Fitting a minibinder to a polyketide cyclase

A phenylalanine sits on a strand of the polyketide cyclase from Rugosimonospora africana, in a hydrophobic patch it shares with a nearby helix. An 80-residue helical minibinder was modelled against this surface and then mutated. All structures and all changes in binding described here were computed, and none was checked by measurement.

Target sequence: MMARFSNDLLIQRPVDAVFAYLSDLENLPRWNYAIRQTRRIGTGPIGVGTVYRQVRTLPHPMEESLEITEFAPNRRLVIHGGLGVFDGSLTYLLEPTNDATRLINEIELTGRGARGALAGIAKHSVKQAVAQNLEVLRNLLER

Starting binder: DFTEEERAEMIKAFRKLSIEEQKQFLYMLFYGIIIALKQGRDPEKLSDFNNPDYWEAVLILIKIYLEDESDARRRRRRRR

Backbone model:
């Protein structure tokens, strides 16, 4: 079973500035409430196949991995990884609009076996939490 | 909105989580709920949380967690 949902917002910054900050996933702890630390594994240019190790904070530290699976500069970023009891696919779509950026974050939650049944009750809370994370991201970028 | 079958499967899945996973799941639920209540600016988002069936499901999950946590504490005391 799977849940899909999205959030969008307008960020008053050029698309290249938004994408550069967003695509460096070591920035995640600065704007994602659930992530204490994110560290890139390996070296080289950031792109498809880049892997990060991250640590969730609550109720106690949990280690997870994230992988960039699509990377289209200034337009699209897709990340796969663990999202608590779920697996997740997070898609970021960026559209320039005048001197600003429209950011759409599409999320797909999946659970192996019985865990998939939890997606329905979780989706509303995850959507709200992600919306708040995106507001923090906007505030950081618009400083 | 949940059907009775969806609720039953949800409860079954939650019971299969470890105590720590149950706790983590509830923290995530409450964080999202608090954000929605605090931001009250999107009526669509508020209408989801004004659904009695949703809150009944949340309360059932809380009761399951409290029961499972209490059982775990009793087992630890017996081993002493």
């Amino acid at each position: 079973m799977m849940a899909r949902f999205s959030n969008d917002l307008l960020i008053q910054r050029p698309v290249d500035a938004v994408f550069a900050y967003l695509s460096d996933l070591e920035n995640l702890p600065r704007w994602n409430y659930a992530i204490r630390q994110t560290r890139r594994i390996g070296t080289g240019p950031i792109g498809v196949g880049t892997v990060y190790r991250q640590v969730r904070t609550l109720p106690h530290p949990m280690e997870e991995s994230l992988e960039i699976t699509e990377f289209a500069p200034n337009r699209r970023l897709v990340i796969h990884g663990g999202l608590g009891v779920f697996d997740g696919s997070l898609t970021y779509l960026l559209e320039p609009t005048n001197d600003a950026t429209r950011l759409i974050n599409e999320i797909e939650l999946t659970g192996r076996g019985a865990r998939g049944a939890l997606a329905g009750i979780a989706k509303h809370s995850v959507k709200q939490a992600v919306a708040q994370n995106l507001e923090v991201l906007r505030n950081l970028l618009e400083r | 909105d949940f059907t009775e079958e969806e609720r039953a499967e949800m409860i079954k899945a939650f019971r299969k989580l470890s105590i720590e996973e149950q706790k983590q799941f509830l923290y995530m639920l409450f964080y999202g709920i608090i954000i929605a209540l605090k931001q009250g600016r999107d009526p669509e988002k508020l209408s989801d949380f004004n659904n009695p069936d949703y809150w009944e499901a949340v309360l059932i999950l809380i009761k399951i967690y409290l029961e499972d946590e209490s059982d775990a504490r009793r087992r630890r005391r017996r081993r002493r």

At the start, the binder's second helix ran along the target, with its Phe25 against that phenylalanine, the target's Phe86. Each trial modified the incumbent, the best design so far, and was compared with it. Below, mutated residues always belong to the binder and the partners they touch to the target.

The first trial, Q39R, replaced a second-helix glutamine that had no steady contact with the target. It scored about level with the starting design. The arginine only grazed Gln132 and Glu135, probably too lightly to matter.

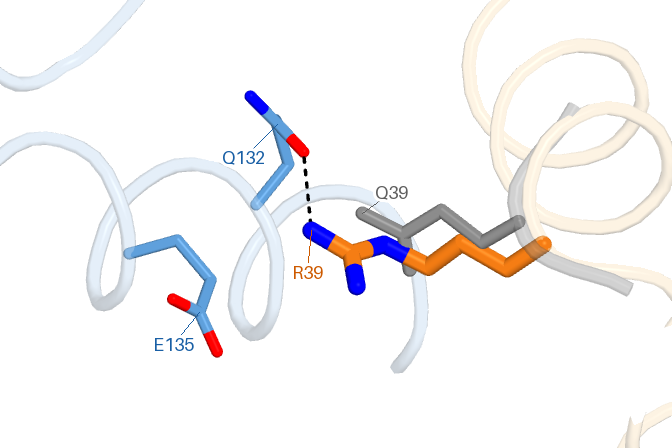
Q39R near the target's Gln132 and Glu135, with the old side chain in gray, the new one in orange and target residues in blue. Throughout, dashed lines are the polar contacts of just the one model drawn; the text counts only contacts that most of the models share.

Next came E20M with Y27L, in the same helix. Glu20 had hydrogen-bonded to His60, and Tyr27 had rested on Leu58 and Pro59, all in one target loop. The pair scored neither above nor below the incumbent. Met20 lay against Pro59 and His60 while Leu27 kept only Pro59, so gains and losses may have cancelled.

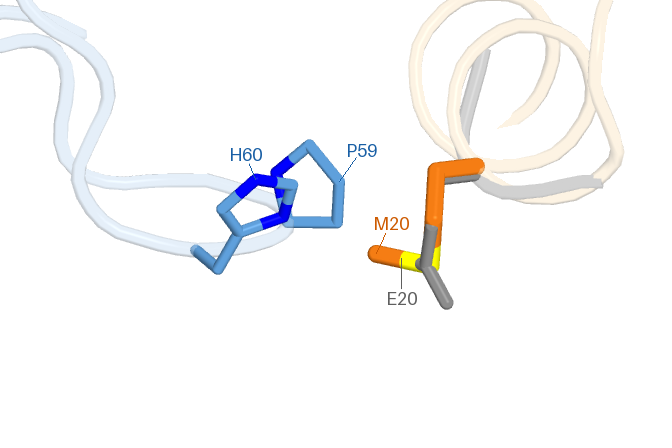
E20M beside the target's Pro59 and His60.

E20H and M28L changed that same glutamate and a methionine that touched Ala122 and Val126 on the target helix. This design scored above the incumbent and replaced it. His20 made no lasting contact, but Leu28 reached Pro59, Leu83 and Phe86 as well as the old partners, with a backbone hydrogen bond to Ser125. A branched side chain plausibly suited the hydrophobic patch, although the two mutations were not separated.

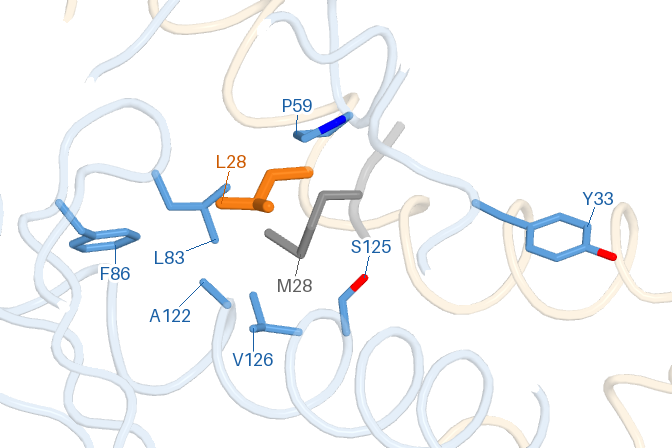
M28L among the target's Pro59, Leu83, Phe86, Ala122, Ser125 and Val126.

Q39E returned to Gln39, which in the new incumbent lay against Tyr33, Gln132 and Val136 and hydrogen-bonded to Asn133 and the backbone of Gln132. The variant scored below the incumbent. Glutamate still touched Tyr33 and Gln132 but made neither hydrogen bond. It lacks glutamine's amide donor, and its charge may also have been unwelcome near Glu135.

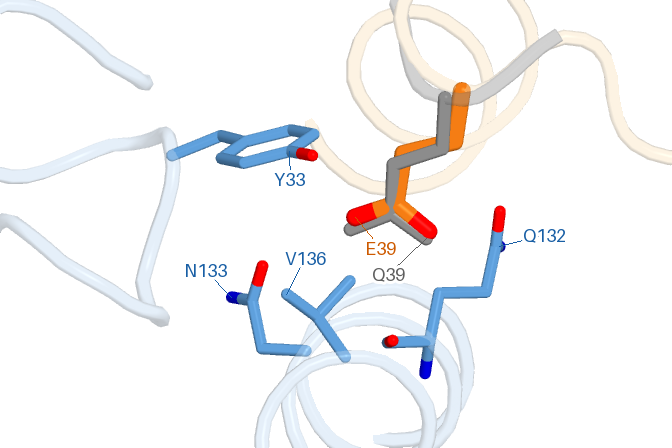
Q39E with the target's Tyr33, Gln132, Asn133 and Val136.

I34V shortened a second-helix residue resting on Leu58, and the accompanying D48E lengthened a loop residue that skimmed His124 and Gln128. Together they scored below the incumbent. Glu48 settled against His124, but Val34 lost hold of the target, and the binder's Leu28 slipped off Pro59 and Leu83. Thinner hydrophobic packing was a possible cause.

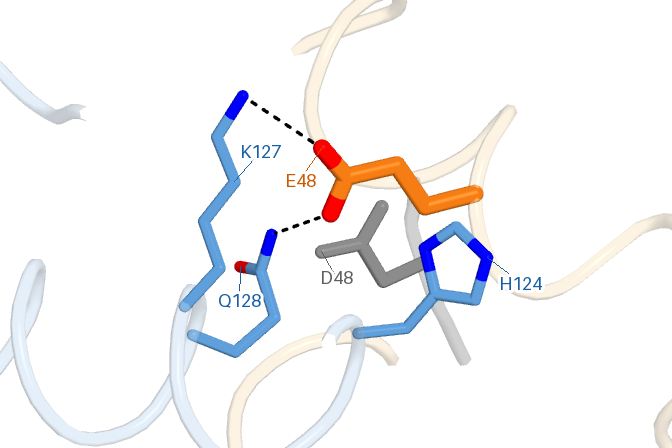
D48E near the target's His124, Lys127 and Gln128.

In E9K with F49Y, the outgoing residues were a first-helix glutamate that brushed Ala117 and a loop phenylalanine lying on Gln128. The score hardly moved. Lys9 stayed peripheral, while Tyr49 touched and hydrogen-bonded to Ser125, apparently trading one contact for another of similar worth.

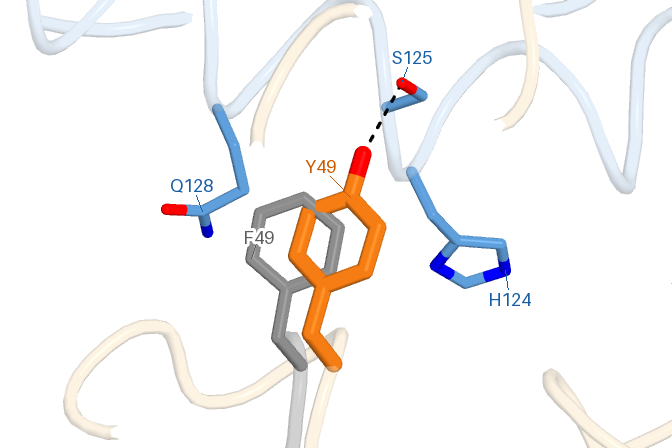
F49Y with the target's His124, Ser125 and Gln128.

K38A and D48V removed two charges: Lys38, which leaned on Tyr33 and Leu58 from the second helix, and Asp48, with its faint touch on His124 and Gln128. The result scored above the incumbent and was carried forward. Ala38 had little contact, but Val48 sat firmly against both histidine and glutamine, and the binder's Gly32 gained a backbone-to-backbone hydrogen bond with Ser125. Losing a bulky lysine and a water-seeking aspartate may have allowed a closer fit, though either could have been responsible.

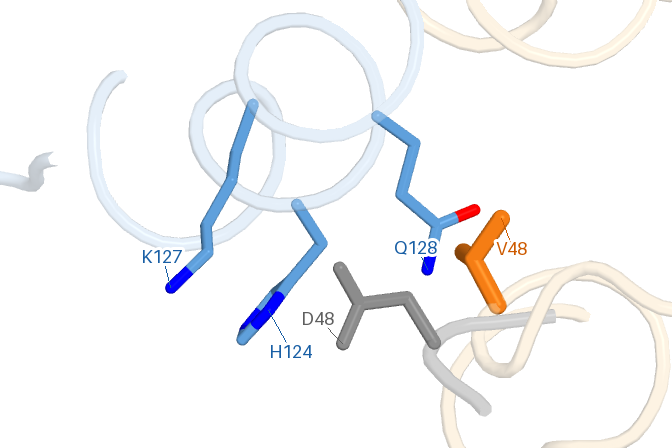
D48V near the target's His124, Lys127 and Gln128.

F25H and G32A both altered the second helix. Phe25 had nestled among Phe86, Leu118, Ile121 and Ala122, and Gly32 had made backbone hydrogen bonds to Ser125 and Gln132. This variant scored far below the incumbent. It could not be placed reliably on the target, leaving no contacts to explain the drop or assign it to either mutation.

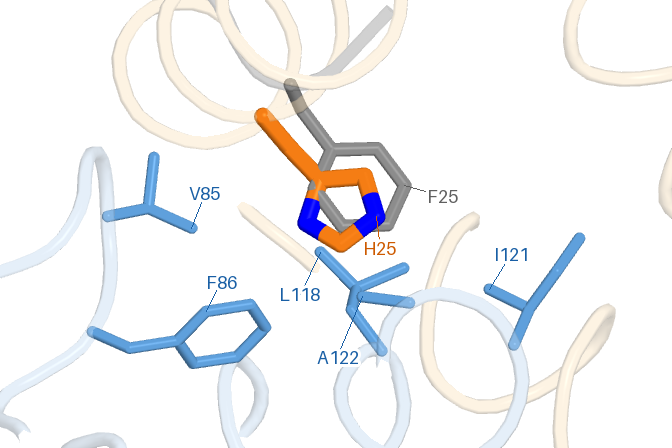
F25H, with the variant laid onto the earlier design's pose, near the target's Val85, Phe86, Leu118, Ile121 and Ala122.

F25H was then paired with D1M, at an N-terminal aspartate that made no regular contact. This combination scored roughly even with the incumbent. His25 kept Phe86 and Leu118 but lost Ile121 and Ala122, and Met1 reached His124. A smaller, more polar ring was thus tolerated here, perhaps with compensation from the methionine.

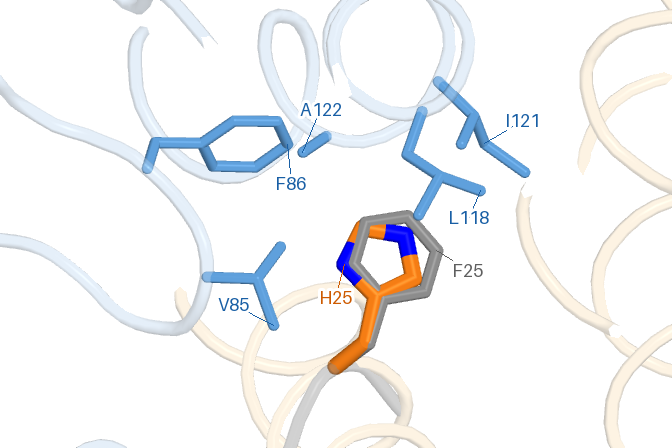
F25H among the target's Val85, Phe86, Leu118, Ile121 and Ala122.

Q39R was tried on the current incumbent, where Gln39 touched Tyr33 and Gln132 and hydrogen-bonded to Asn133 and the Gln132 backbone. It scored no differently to speak of. Arginine lay along Tyr33, Gln132 and Val136 and formed a salt bridge with Glu135, which seemed only to repay the lost hydrogen bonds.

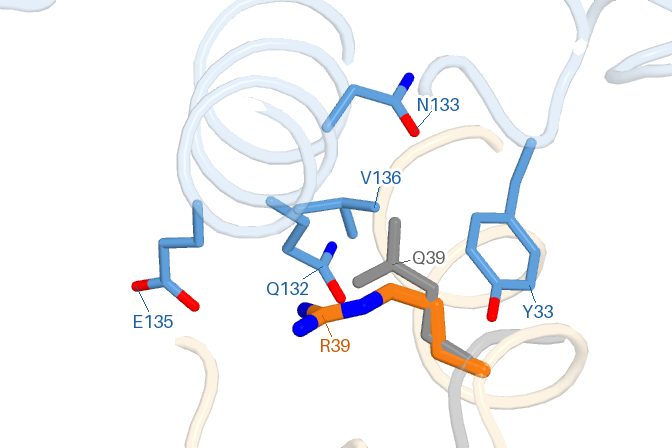
Q39R with the target's Tyr33, Gln132, Asn133, Glu135 and Val136.

L28M with Q39N shortened that glutamine and restored methionine where leucine had touched Leu83, Phe86, Ala122 and Val126. The design scored below the incumbent. Met28 retained all those partners and added Pro59, whereas Asn39 reached only Tyr33. The shorter amide's failure to make the hydrogen bonds was the likelier cause, though methionine's flexibility could have contributed.

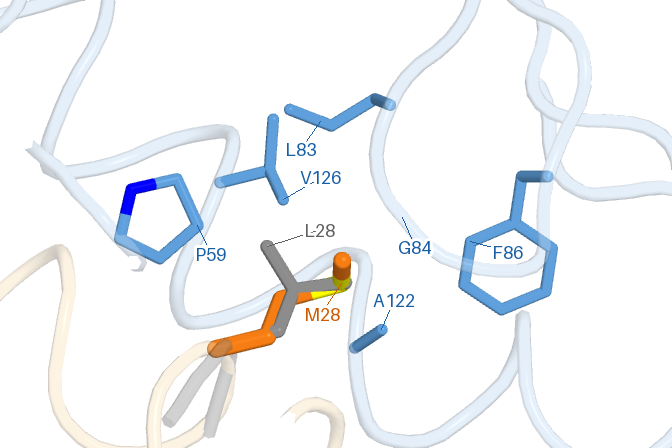
L28M among the target's Pro59, Leu83, Phe86, Ala122 and Val126.

Y31F took the hydroxyl off a second-helix tyrosine that hydrogen-bonded to Arg56 and sat among Ala34, Leu58, Pro59, Val126 and Ala129. It scored about the same as the incumbent. Phenylalanine preserved everything except the bond to Arg56, suggesting that the ring did most of the work.

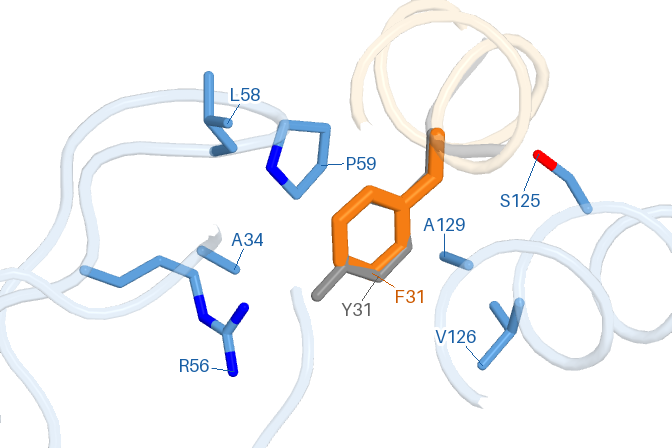
Y31F surrounded by the target's Ala34, Arg56, Leu58, Pro59, Val126 and Ala129.

F14L and Q24N trimmed a first-helix phenylalanine that grazed Leu118 and a second-helix glutamine resting on His60. Their score fell far below the incumbent's. Both replacements still touched those partners, so the local contacts did not explain the drop. The binder's Leu29, Gly32 and Val48 each lost a contact, hinting at a wider change in how it folded or sat.

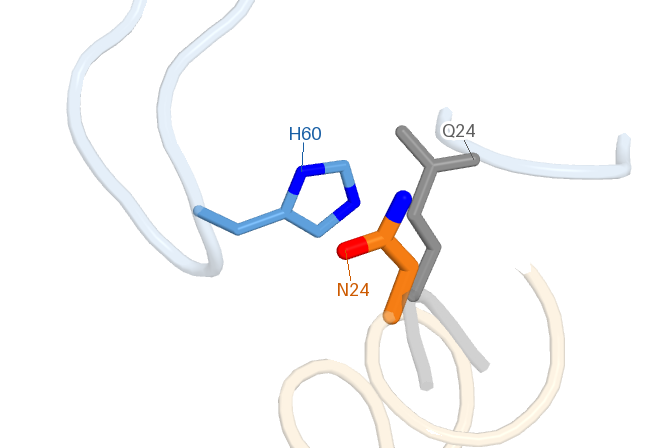
Q24N beside the target's His60.

G32A was then made alone, at the glycine whose backbone bonded to Ser125 and Gln132. Alanine scored above glycine, and this design became the incumbent. Ala32 kept hydrogen bonds to both residues and added packing against Ser125 and Gln128, while the binder's Ser47 and Val48 gained backbone hydrogen bonds to Gln128. The methyl probably filled a small gap and steadied the helix. The earlier collapse with F25H therefore seemed to depend on the combination.

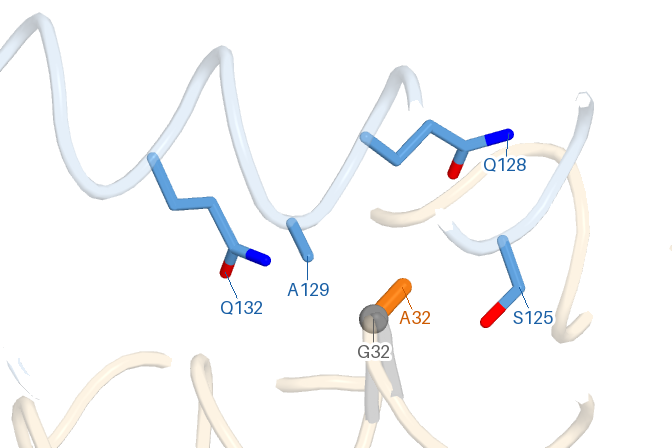
G32A with the target's Ser125, Gln128, Ala129 and Gln132.

K16A changed a first-helix lysine that just reached Ala114, alongside Y31F at the tyrosine still bonded to Arg56 and set between the target's loops and helix. The two scored on a par with the incumbent. Ala16 lost contact and Phe31 again kept its packing, so neither the lysine nor the hydroxyl appeared to contribute much.

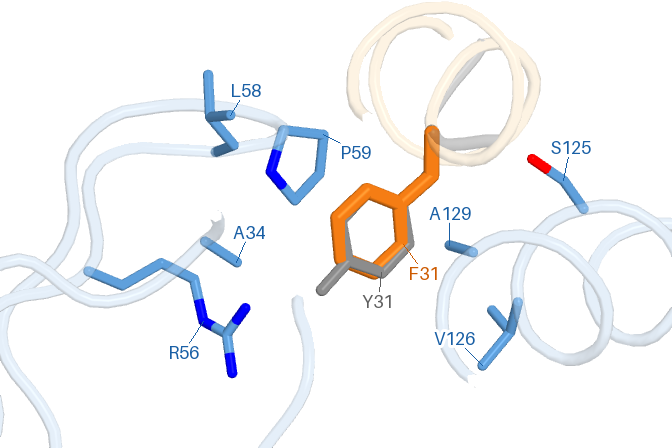
Y31F among the target's Ala34, Arg56, Leu58, Pro59, Val126 and Ala129.

R7K altered a first-helix arginine with no steady partner, and Q39R replaced the glutamine bonded to Gln132 and Asn133. The score was essentially unchanged. Lys7 also stayed clear of the target, and Arg39 again exchanged the hydrogen bonds for a salt bridge to Glu135, evidently an even trade.

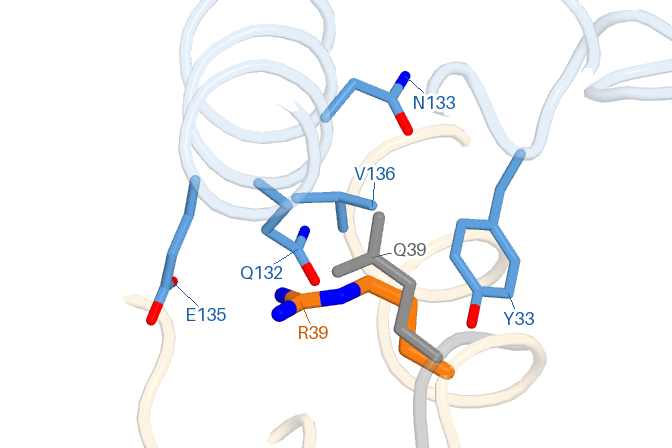
Q39R beside the target's Tyr33, Gln132, Asn133, Glu135 and Val136.

The best design overall carried E20H, M28L, G32A, K38A and D48V. It scored far above the starting binder, with a confidently predicted interface.

Final binder: DFTEEERAEMIKAFRKLSIHEQKQFLYLLFYAIIIALAQGRDPEKLSVFNNPDYWEAVLILIKIYLEDESDARRRRRRRR

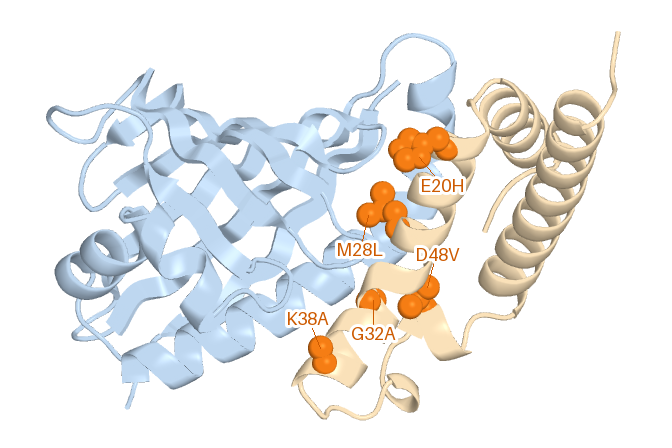
The final complex, with the target in pale blue, the binder in pale orange and side chains that differ from the start as orange spheres.

For this target, the predictions favor a helix with a hydrophobic face. Binder positions 25, 28 and 29 cover the target's patch around Phe86, Leu118, Ile121 and Val126, with phenylalanine at 25 and leucines at the other two. Position 31 suits an aromatic ring, hydroxyl optional, and isoleucines at 34 and 35 extend the packing over the target's Leu58. Alanine is preferred to glycine at 32, against the target's Ser125, the only gain traced to a single mutation. Position 39 favors a long hydrogen-bond donor, glutamine or arginine, and uncharged residues at 38 and 48 helped as a pair. The predictions argue against glutamate at 39 and against combining histidine at 25 with alanine at 32. They also counsel caution in shortening residues 14, 24, 34 or 39, although each of those losses came with a second mutation.